# Mutating a minibinder against a fungal HPt domain

The target was a fungal HPt domain-containing protein: MTTFDQLLDMDDEDDHGFSFSIVSNYFEQAEATFKEMDTALNKGDLSELSRLGHFLKGSSAAIGLSKVKKTCERIQNIGNRQDGEERLTEAEALKRIESLLEQVKEEYAEAEAHLKSIYEEAR

The starting binder was a helical minibinder of 89 residues: RRRRRRRRRRLTDELREYFNKLISTLRKTFPKSDKKIEKLVKKFIKYLKNVFEDFLDDFEKTGDEDALKFFLNTLSQLFENFFKYIKRL

This is the structural model for those sequences.
């Protein structure tokens, strides 16, 4: 049973009010975080990008978005200038995070569409 | 003997103890006289345990002590949303 399935199990049979409130709060939080990441990337602020990636990694885990979580973990680590065992220059880290930020926004959009379809189909 | 591995194990044990106390407090906050609320509390505890164990698994693999701050923030938000839900009905 996935983490999201357990969140859905909290709801009554005909009322997704609790799980929807959790997921809706996450959507607002994630979209605000992406805007902050855009700002941090424009400023070259790797420390802020690492912090934001770390934050979104945790909140994505709580609702079971594994792809978003994993990409955020990479952003976190590269914001500390590490990619696996590779130590990165500041310029290398920023270039990789620019690509990963685009990737995580795509992964998020796919997840958002899927989750919204679940609530639109519920009766 | 690796000091970081021993520290990680001790922190894991402390986190489990704090989590168990939190769950106990949650159960005591809602009296058993309302069966709908009692059922919701039991489901919420089951969900929270799953989220907590997923966090511990990541912590055991990564040693990421800074993740604890963000996890506690996540727990606080989950509790706030649950209390708002209960207060609605």
């Amino acid at each position: 049973m996935t983490t999201f399935d357990q969140l859905l199990d909290m709801d009554d049979e005909d009322d997704h009010g609790f799980s929807f409130s959790i997921v809706s709060n996450y959507f607002e939080q994630a979209e605000a975080t992406f805007k902050e990441m855009d700002t941090a990337l424009n400023k070259g602020d790797l420390s802020e990008l690492s912090r934001l990636g770390h934050f979104l990694k945790g909140s994505s885990a709580a609702i079971g978005l594994s792809k978003v979580k994993k990409t955020c973990e990479r952003i976190q680590n590269i914001g500390n200038r590490q990619d696996g065992e590779e130590r990165l220059t500041e310029a290398e880290a920023l270039k990789r995070i620019e690509s990963l930020l685009e990737q995580v926004k795509e992964e998020y959009a796919e997840a958002e569409a899927h989750l919204k379809s679940i609530y639109e189909e519920a009766r | 003997r690796r000091r970081r591995r021993r520290r990680r194990r001790r922190l894991t044990d402390e986190l489990r103890e704090y989590f168990n106390k939190l769950i106990s407090t949650l159960r005591k906050t809602f009296p058993k006289s309302d069966k709908k609320i009692e059922k919701l509390v039991k489901k919420f505890i089951k969900y929270l345990k799953n989220v907590f164990e997923d966090f511990l698994d990541d912590f055991e693999k990564t040693g990421d002590e800074d993740a604890l701050k963000f996890f506690l923030n996540t727990l606080s938000q989950l509790f706030e949303n649950f209390f708002k839900y209960i207060k609605r009905l």

The site was largely helical and faced the binder's second and third helices. Binder Phe44, Leu78, Phe82 and Tyr85 covered a hydrophobic patch formed by target Met10, Phe18 and Ile22, while binder Ala67 and Phe70 lay against target His54. Salt bridges reached target Asp12, Asp15 and Lys69. Nothing was measured in a laboratory: all structures and outcomes were computed. Each candidate was made from, and compared with, the best design so far, called the incumbent.

Candidate 1 put isoleucine in place of Thr74, a third-helix residue that only grazed target Ala62. The variant was predicted to bind better and became the incumbent. Ile74 rested on target Gly58 and Ser59. Glycine leaves a shallow hollow on a helix surface, which the larger nonpolar side chain probably filled.

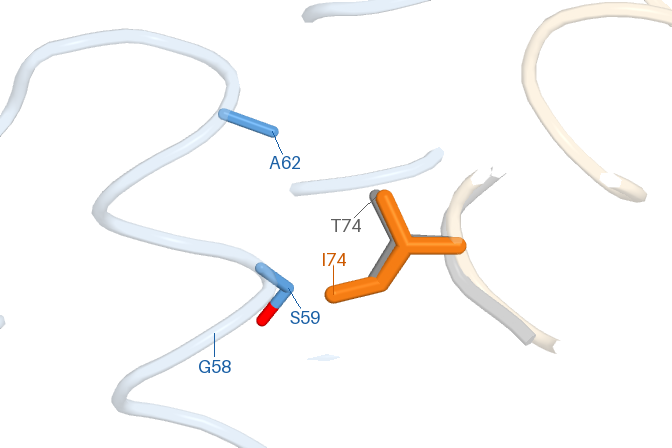
Isoleucine (orange) in place of binder Thr74 (gray), with target Gly58, Ser59 and Ala62 (blue). These views use one predicted model apiece and draw its polar contacts as dashes; the text goes by what most predictions agree on, which may be fewer bonds.

Candidate 2 had asparagine in place of Tyr47, leucine in place of Gln77, tyrosine in place of Leu78 and isoleucine in place of Asn81. Tyr47 had lain against target Thr3, Gln6 and Leu7 and hydrogen-bonded to the backbone of target Ala62. Gln77 had bonded to target Gln29, and the other two had touched target Ile22. Binding was expected to decrease sharply, so the incumbent stayed. No reliable pose emerged, leaving the responsible mutation unidentified.

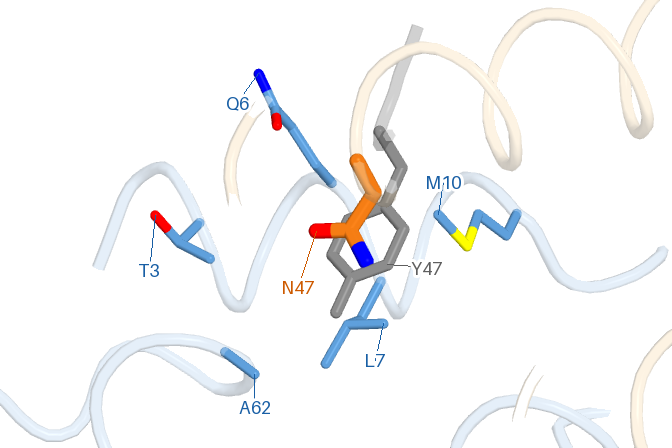
Asparagine in place of binder Tyr47, with target Thr3, Gln6, Leu7, Met10 and Ala62.

Candidate 3 put glutamate in place of Asp54, which formed a salt bridge from the second helix to target Lys69. The computed effect on binding was favorable, and the mutation was kept. The bridge persisted, while binder Leu40 met target Met10 and binder Asn81 hydrogen-bonded to target Ser21. Binder Asp58 exchanged a repulsive approach to target Glu73 for a hydrogen bond to target His54, although Tyr47 lost its packing with target Gln6. The gain may have come from these surrounding adjustments.

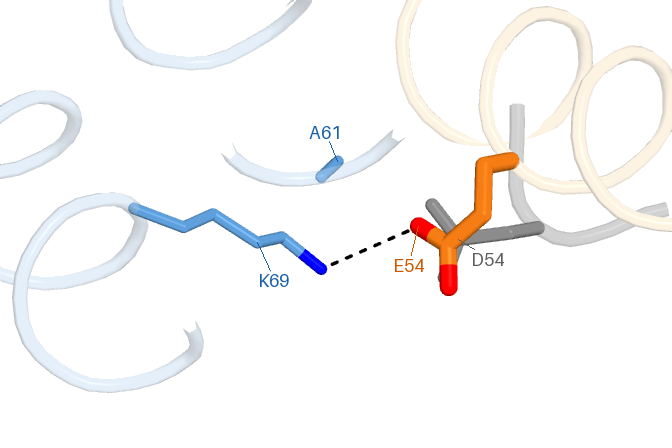
Glutamate in place of binder Asp54, with target Ala61 and Lys69.

Candidate 4 carried glutamine in place of Asp66 and phenylalanine in place of Asn81, both in the third helix. Asp66 had brushed target Arg51 and His54, and Asn81 had contacted target Phe18, Ser21 and Ile22. Predicted binding went up, and both mutations were carried forward. Gln66 remained peripheral, whereas Phe81 spread across target Phe18, Ser21, Ile22 and Asn25. The ring plausibly extended the hydrophobic interface, though neither mutation was tested alone.

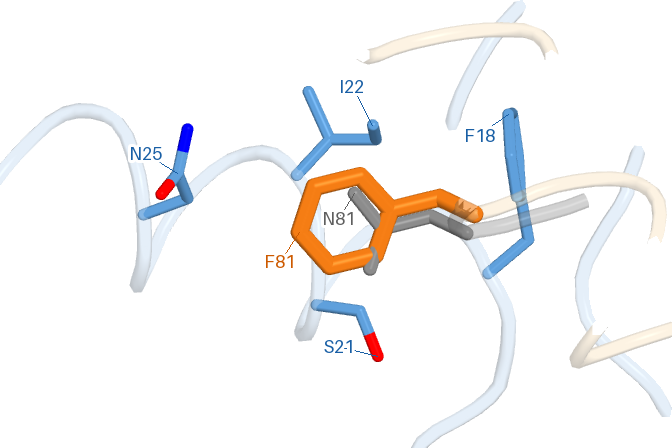
Phenylalanine in place of binder Asn81, with target Phe18, Ser21, Ile22 and Asn25.

Candidate 5 put lysine in place of Arg88, which paired with target Asp15 from the end of the third helix. The variant was modelled as binding about equally well and was not adopted. Lys88 made no lasting target contact, suggesting that this salt bridge contributed little, as is common where water competes for charges.

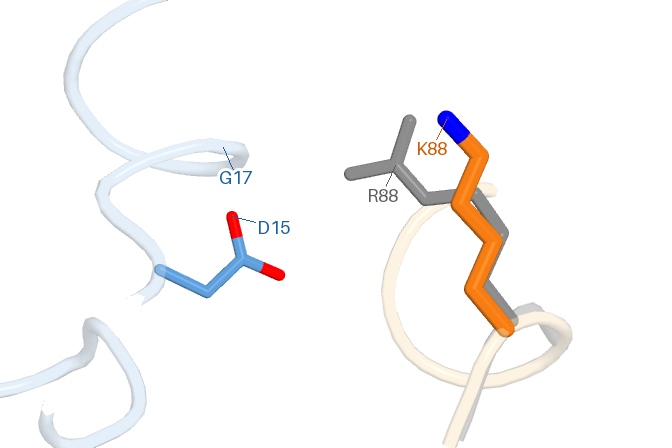
Lysine in place of binder Arg88, with target Asp15 and Gly17.

Candidate 6 had histidine in place of Lys46, aspartate in place of Gln66, serine in place of Gln77 and alanine in place of Phe82. The first two had only skimmed the target. Gln77 had hydrogen-bonded to target Asn25 and Gln29, and Phe82 had pressed against target Met10 and Phe18. Binding was expected to fall far below that of the incumbent, which was retained. The binder could not be placed with confidence. Removing the ring and shortening Gln77 were both plausible causes.

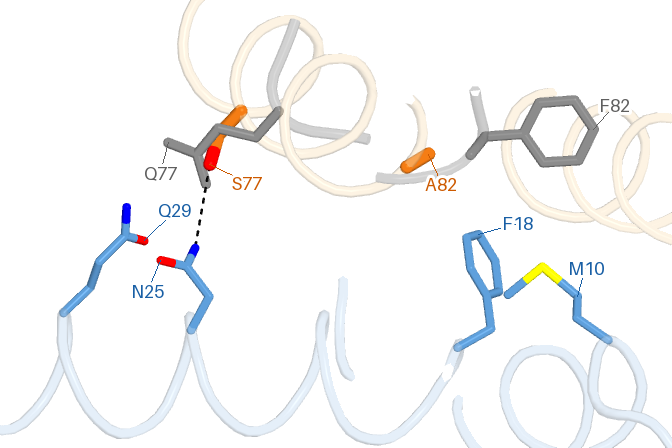
Alanine in place of binder Phe82 and serine in place of Gln77, with target Met10, Phe18, Asn25 and Gln29.

Candidate 7 put glycine in place of Asn73, a third-helix residue in glancing contact with target Phe55. The predicted effect was neutral, and Asn73 stayed. Gly73 had no stable contact with the target, so the amide side chain apparently added little.

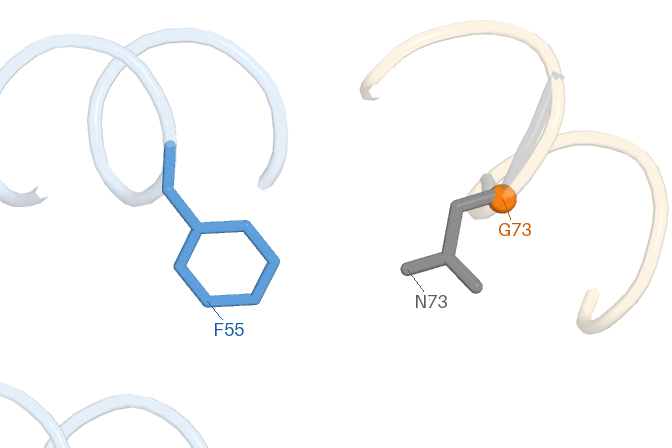
Glycine in place of binder Asn73, with target Phe55.

Candidate 8 put asparagine in place of Phe70, whose ring extended from the third helix onto target His54 and Phe55. Computed binding stayed put, as did the incumbent. Asn70 still touched target Phe55 and hydrogen-bonded to the backbone of target His54, while binder Gln66 settled against target Arg51. These contacts may have compensated for the missing ring.

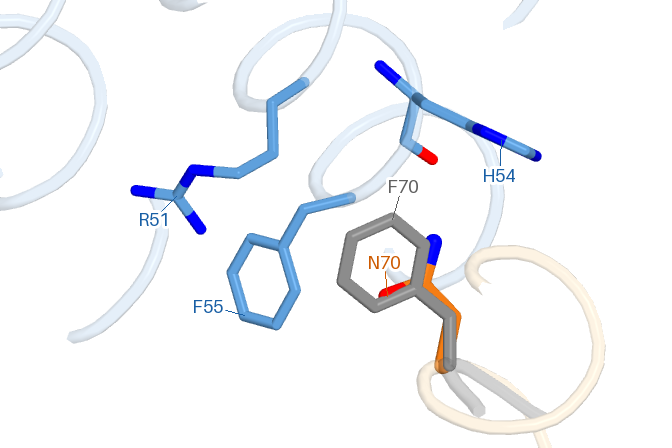
Asparagine in place of binder Phe70, with target Arg51, His54 and Phe55.

Candidate 9 put aspartate in place of Phe70, again removing the ring from target His54 and Phe55. This variant was predicted to bind far worse and was dropped. Asp70 touched only target Phe55. Binder Asp58 lost its bond to target His54 and approached the like charge of target Glu73, and binder Glu54 came away from target Ala61. Which of these shifts mattered, if any, was unclear.

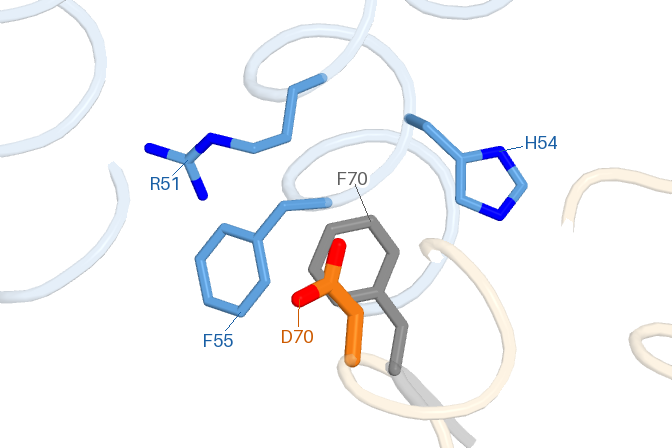
Aspartate in place of binder Phe70, with target Arg51, His54 and Phe55.

Candidate 10 put methionine in place of Phe70, at the same contact with target His54 and Phe55. Binding was expected to decrease greatly, and Phe70 remained. Met70 preserved both contacts, although binder Asp58 again neared target Glu73 and Glu54 left target Ala61. The local contacts did not explain so large a loss, and hydrophobicity alone was evidently a poor guide here.

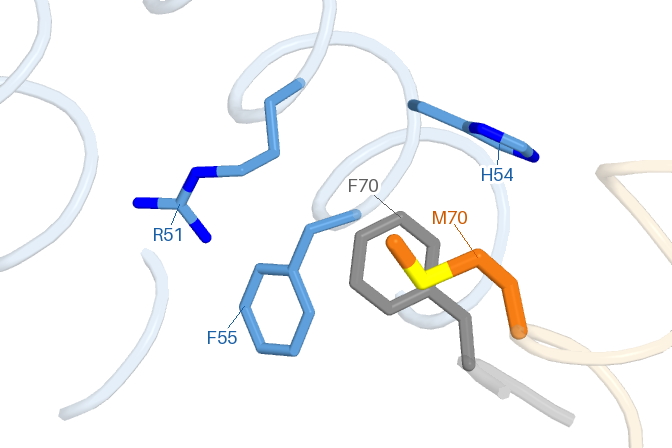
Methionine in place of binder Phe70, with target Arg51, His54 and Phe55.

Candidate 11 put glutamine in place of Phe82, the third-helix ring lying on target Met10 and Phe18. The computed effect was strongly unfavorable, and the mutation was rejected. Gln82 touched target Phe18 and Ile22 but no longer Met10. Nearby, binder Phe81 lost target Phe18, and Gln77 lost its bond to target Asn25. A polar amide probably suited this greasy patch poorly, being costly to strip of water.

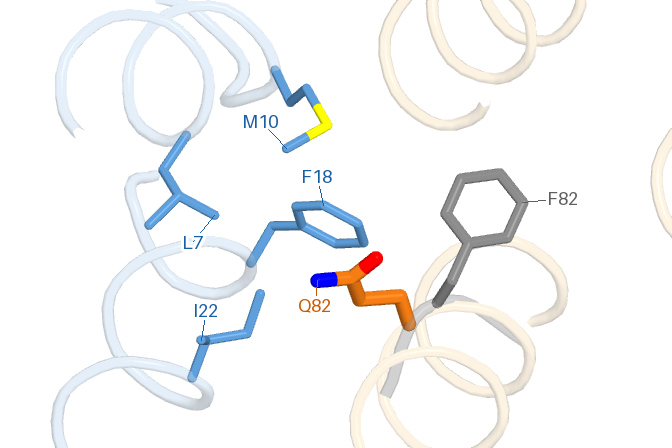
Glutamine in place of binder Phe82, with target Leu7, Met10, Phe18 and Ile22.

Candidate 12 carried aspartate in place of Glu54 and methionine in place of Lys61, both in the second helix. Glu54 had touched target Ala61 and paired with target Lys69, while Lys61 had paired with target Glu73. Predicted binding held level, and the incumbent stood. Asp54 kept only its salt bridge, and Met61 scarcely reached the target. Since this reversed candidate 3 without a clear cost, either methionine compensated or glutamate's advantage depended on its surroundings.

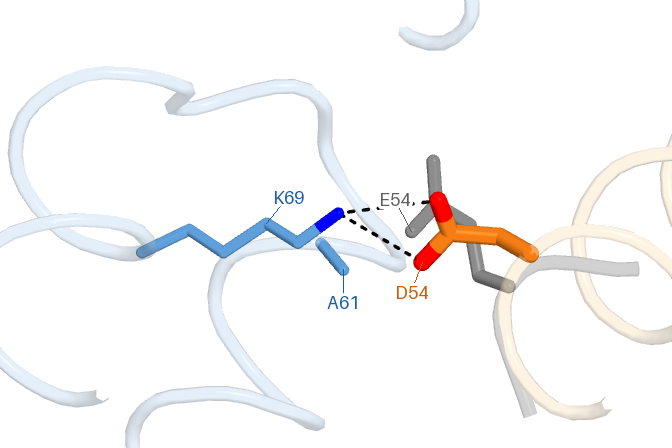
Aspartate in place of binder Glu54, with target Ala61 and Lys69.

Candidate 13 put serine in place of Ala67, which lightly touched target His54 from early in the third helix. The variant was predicted to bind much as before and was set aside. Ser67 made the same faint contact, its hydroxyl apparently finding no partner on the target. Binder Glu54 lost target Ala61 without evident penalty.

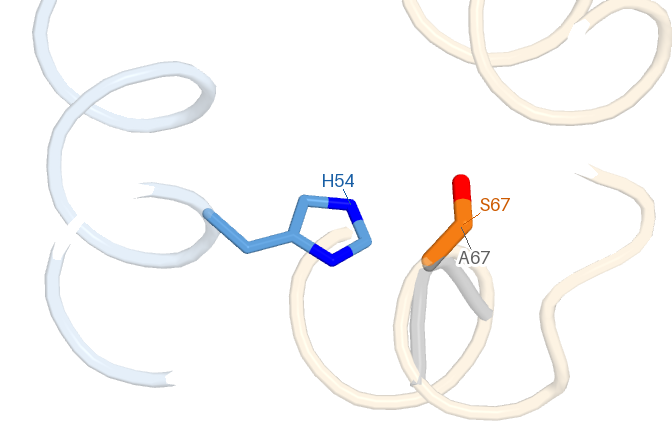
Serine in place of binder Ala67, with target His54.

Candidate 14 put valine in place of Lys43. This second-helix lysine had lain along target Asp9 and Met10, forming both a salt bridge and a hydrogen bond to the backbone of Asp9. Binding was expected to decrease, so Lys43 was retained. Val43 still touched both residues but made neither polar interaction, and binder Phe82 lost target Met10 as Tyr47 gained it. Lysine's reach and charge probably both mattered.

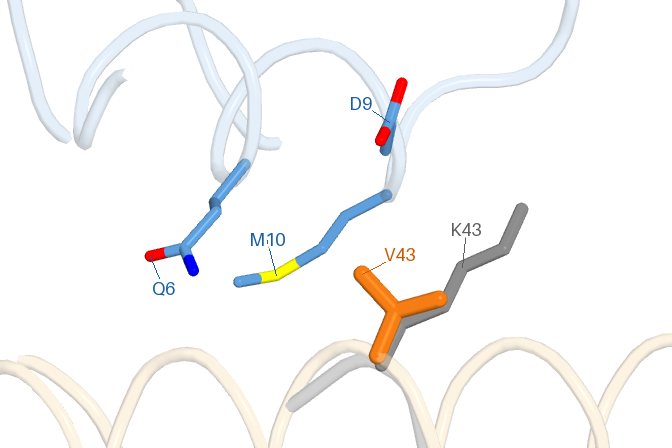
Valine in place of binder Lys43, with target Gln6, Asp9 and Met10.

Candidate 15 had leucine in place of Val51, alanine in place of Asp57, and aspartate in place of both Phe70 and Phe71. Only Phe70 had made steady target contacts, with His54 and Phe55. The computed effect was favorable, and all four entered the incumbent. Leu51 reached target Ala61 and Ala62, Asp71 lay against and hydrogen-bonded to target His54, and the binder's own Phe55 met target Gly58. Asp70 merely grazed target Arg51, Ala57 stayed clear, and binder Asp58 again approached target Glu73. The new contacts may have offset the cost that Asp70 carried alone, but no single mutation could be credited.

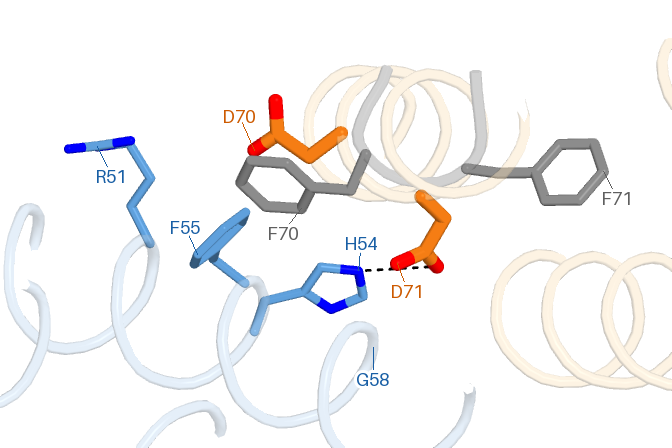
Aspartate in place of binder Phe70 and Phe71, with target Arg51, His54, Phe55 and Gly58.

Candidate 16 had tyrosine in place of Leu51, serine in place of Ala67, histidine in place of Phe81 and leucine in place of Arg88. On the target, Leu51 had contacted Ala61 and Ala62, Ala67 had met His54, Phe81 had covered Ser21, Ile22 and Asn25, and Arg88 had paired with Asp15. Predicted binding went down steeply, and the candidate was discarded. The first three positions kept their neighbors, but the salt bridge vanished, as did the packing of binder Phe55 and Asp71 against target Gly58 and His54, respectively. Changes at 67 and 88 had been tolerated earlier, so the bulkier Tyr51 or more polar His81 seemed likelier causes.

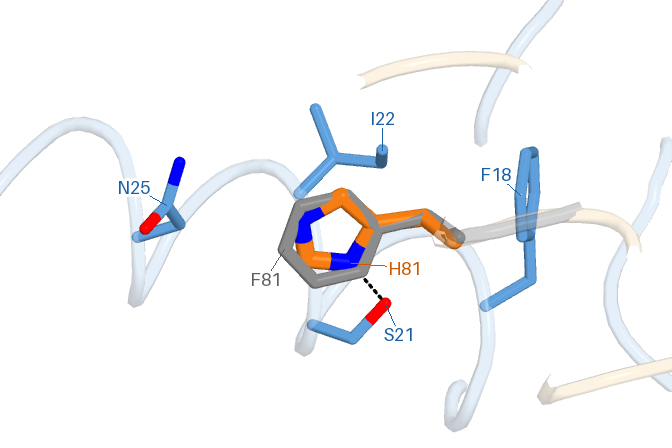
Histidine in place of binder Phe81, with target Phe18, Ser21, Ile22 and Asn25.

The best design overall was candidate 15, predicted to bind far better than the start. It had acquired Leu51, Glu54, Ala57, Gln66, Asp70, Asp71, Ile74 and Phe81.

Its sequence was: RRRRRRRRRRLTDELREYFNKLISTLRKTFPKSDKKIEKLVKKFIKYLKNLFEEFLADFEKTGDEQALKDDLNILSQLFEFFFKYIKRL

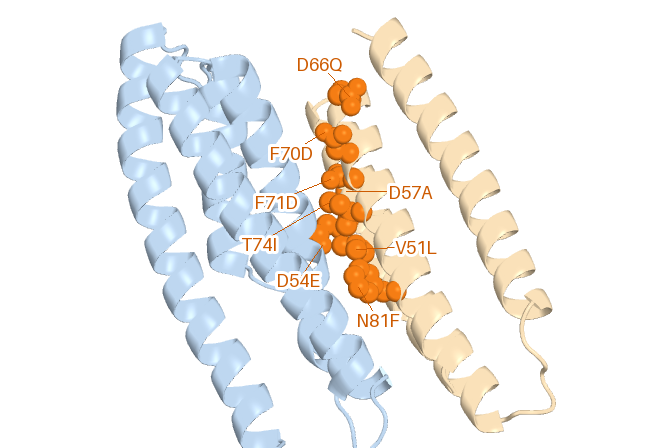
The final complex, with the target pale blue, the binder pale orange and side chains that differ from the start as orange spheres.

The predictions favored hydrophobic cover over target Met10, Phe18 and Ile22, supplied by binder Phe44, Leu78, Phe81, Phe82 and Tyr85, with the clearest evidence for phenylalanine at 82. They also favored a larger nonpolar side chain at binder position 74, over target Gly58, and lysine at 43, beside target Asp9. Binder Tyr47 against the target's first helix, Leu51 against target Ala61 and Ala62, an acid at 54 facing target Lys69, and Asp71 bonded to target His54 rounded out the preferred interface, though their separate contributions were less certain.

The predictions disfavored glutamine at binder position 82, valine at 43, and methionine or aspartate introduced alone at 70, where the outcome depended on accompanying mutations. The single changes tried at binder positions 67, 73 and 88 made little predicted difference.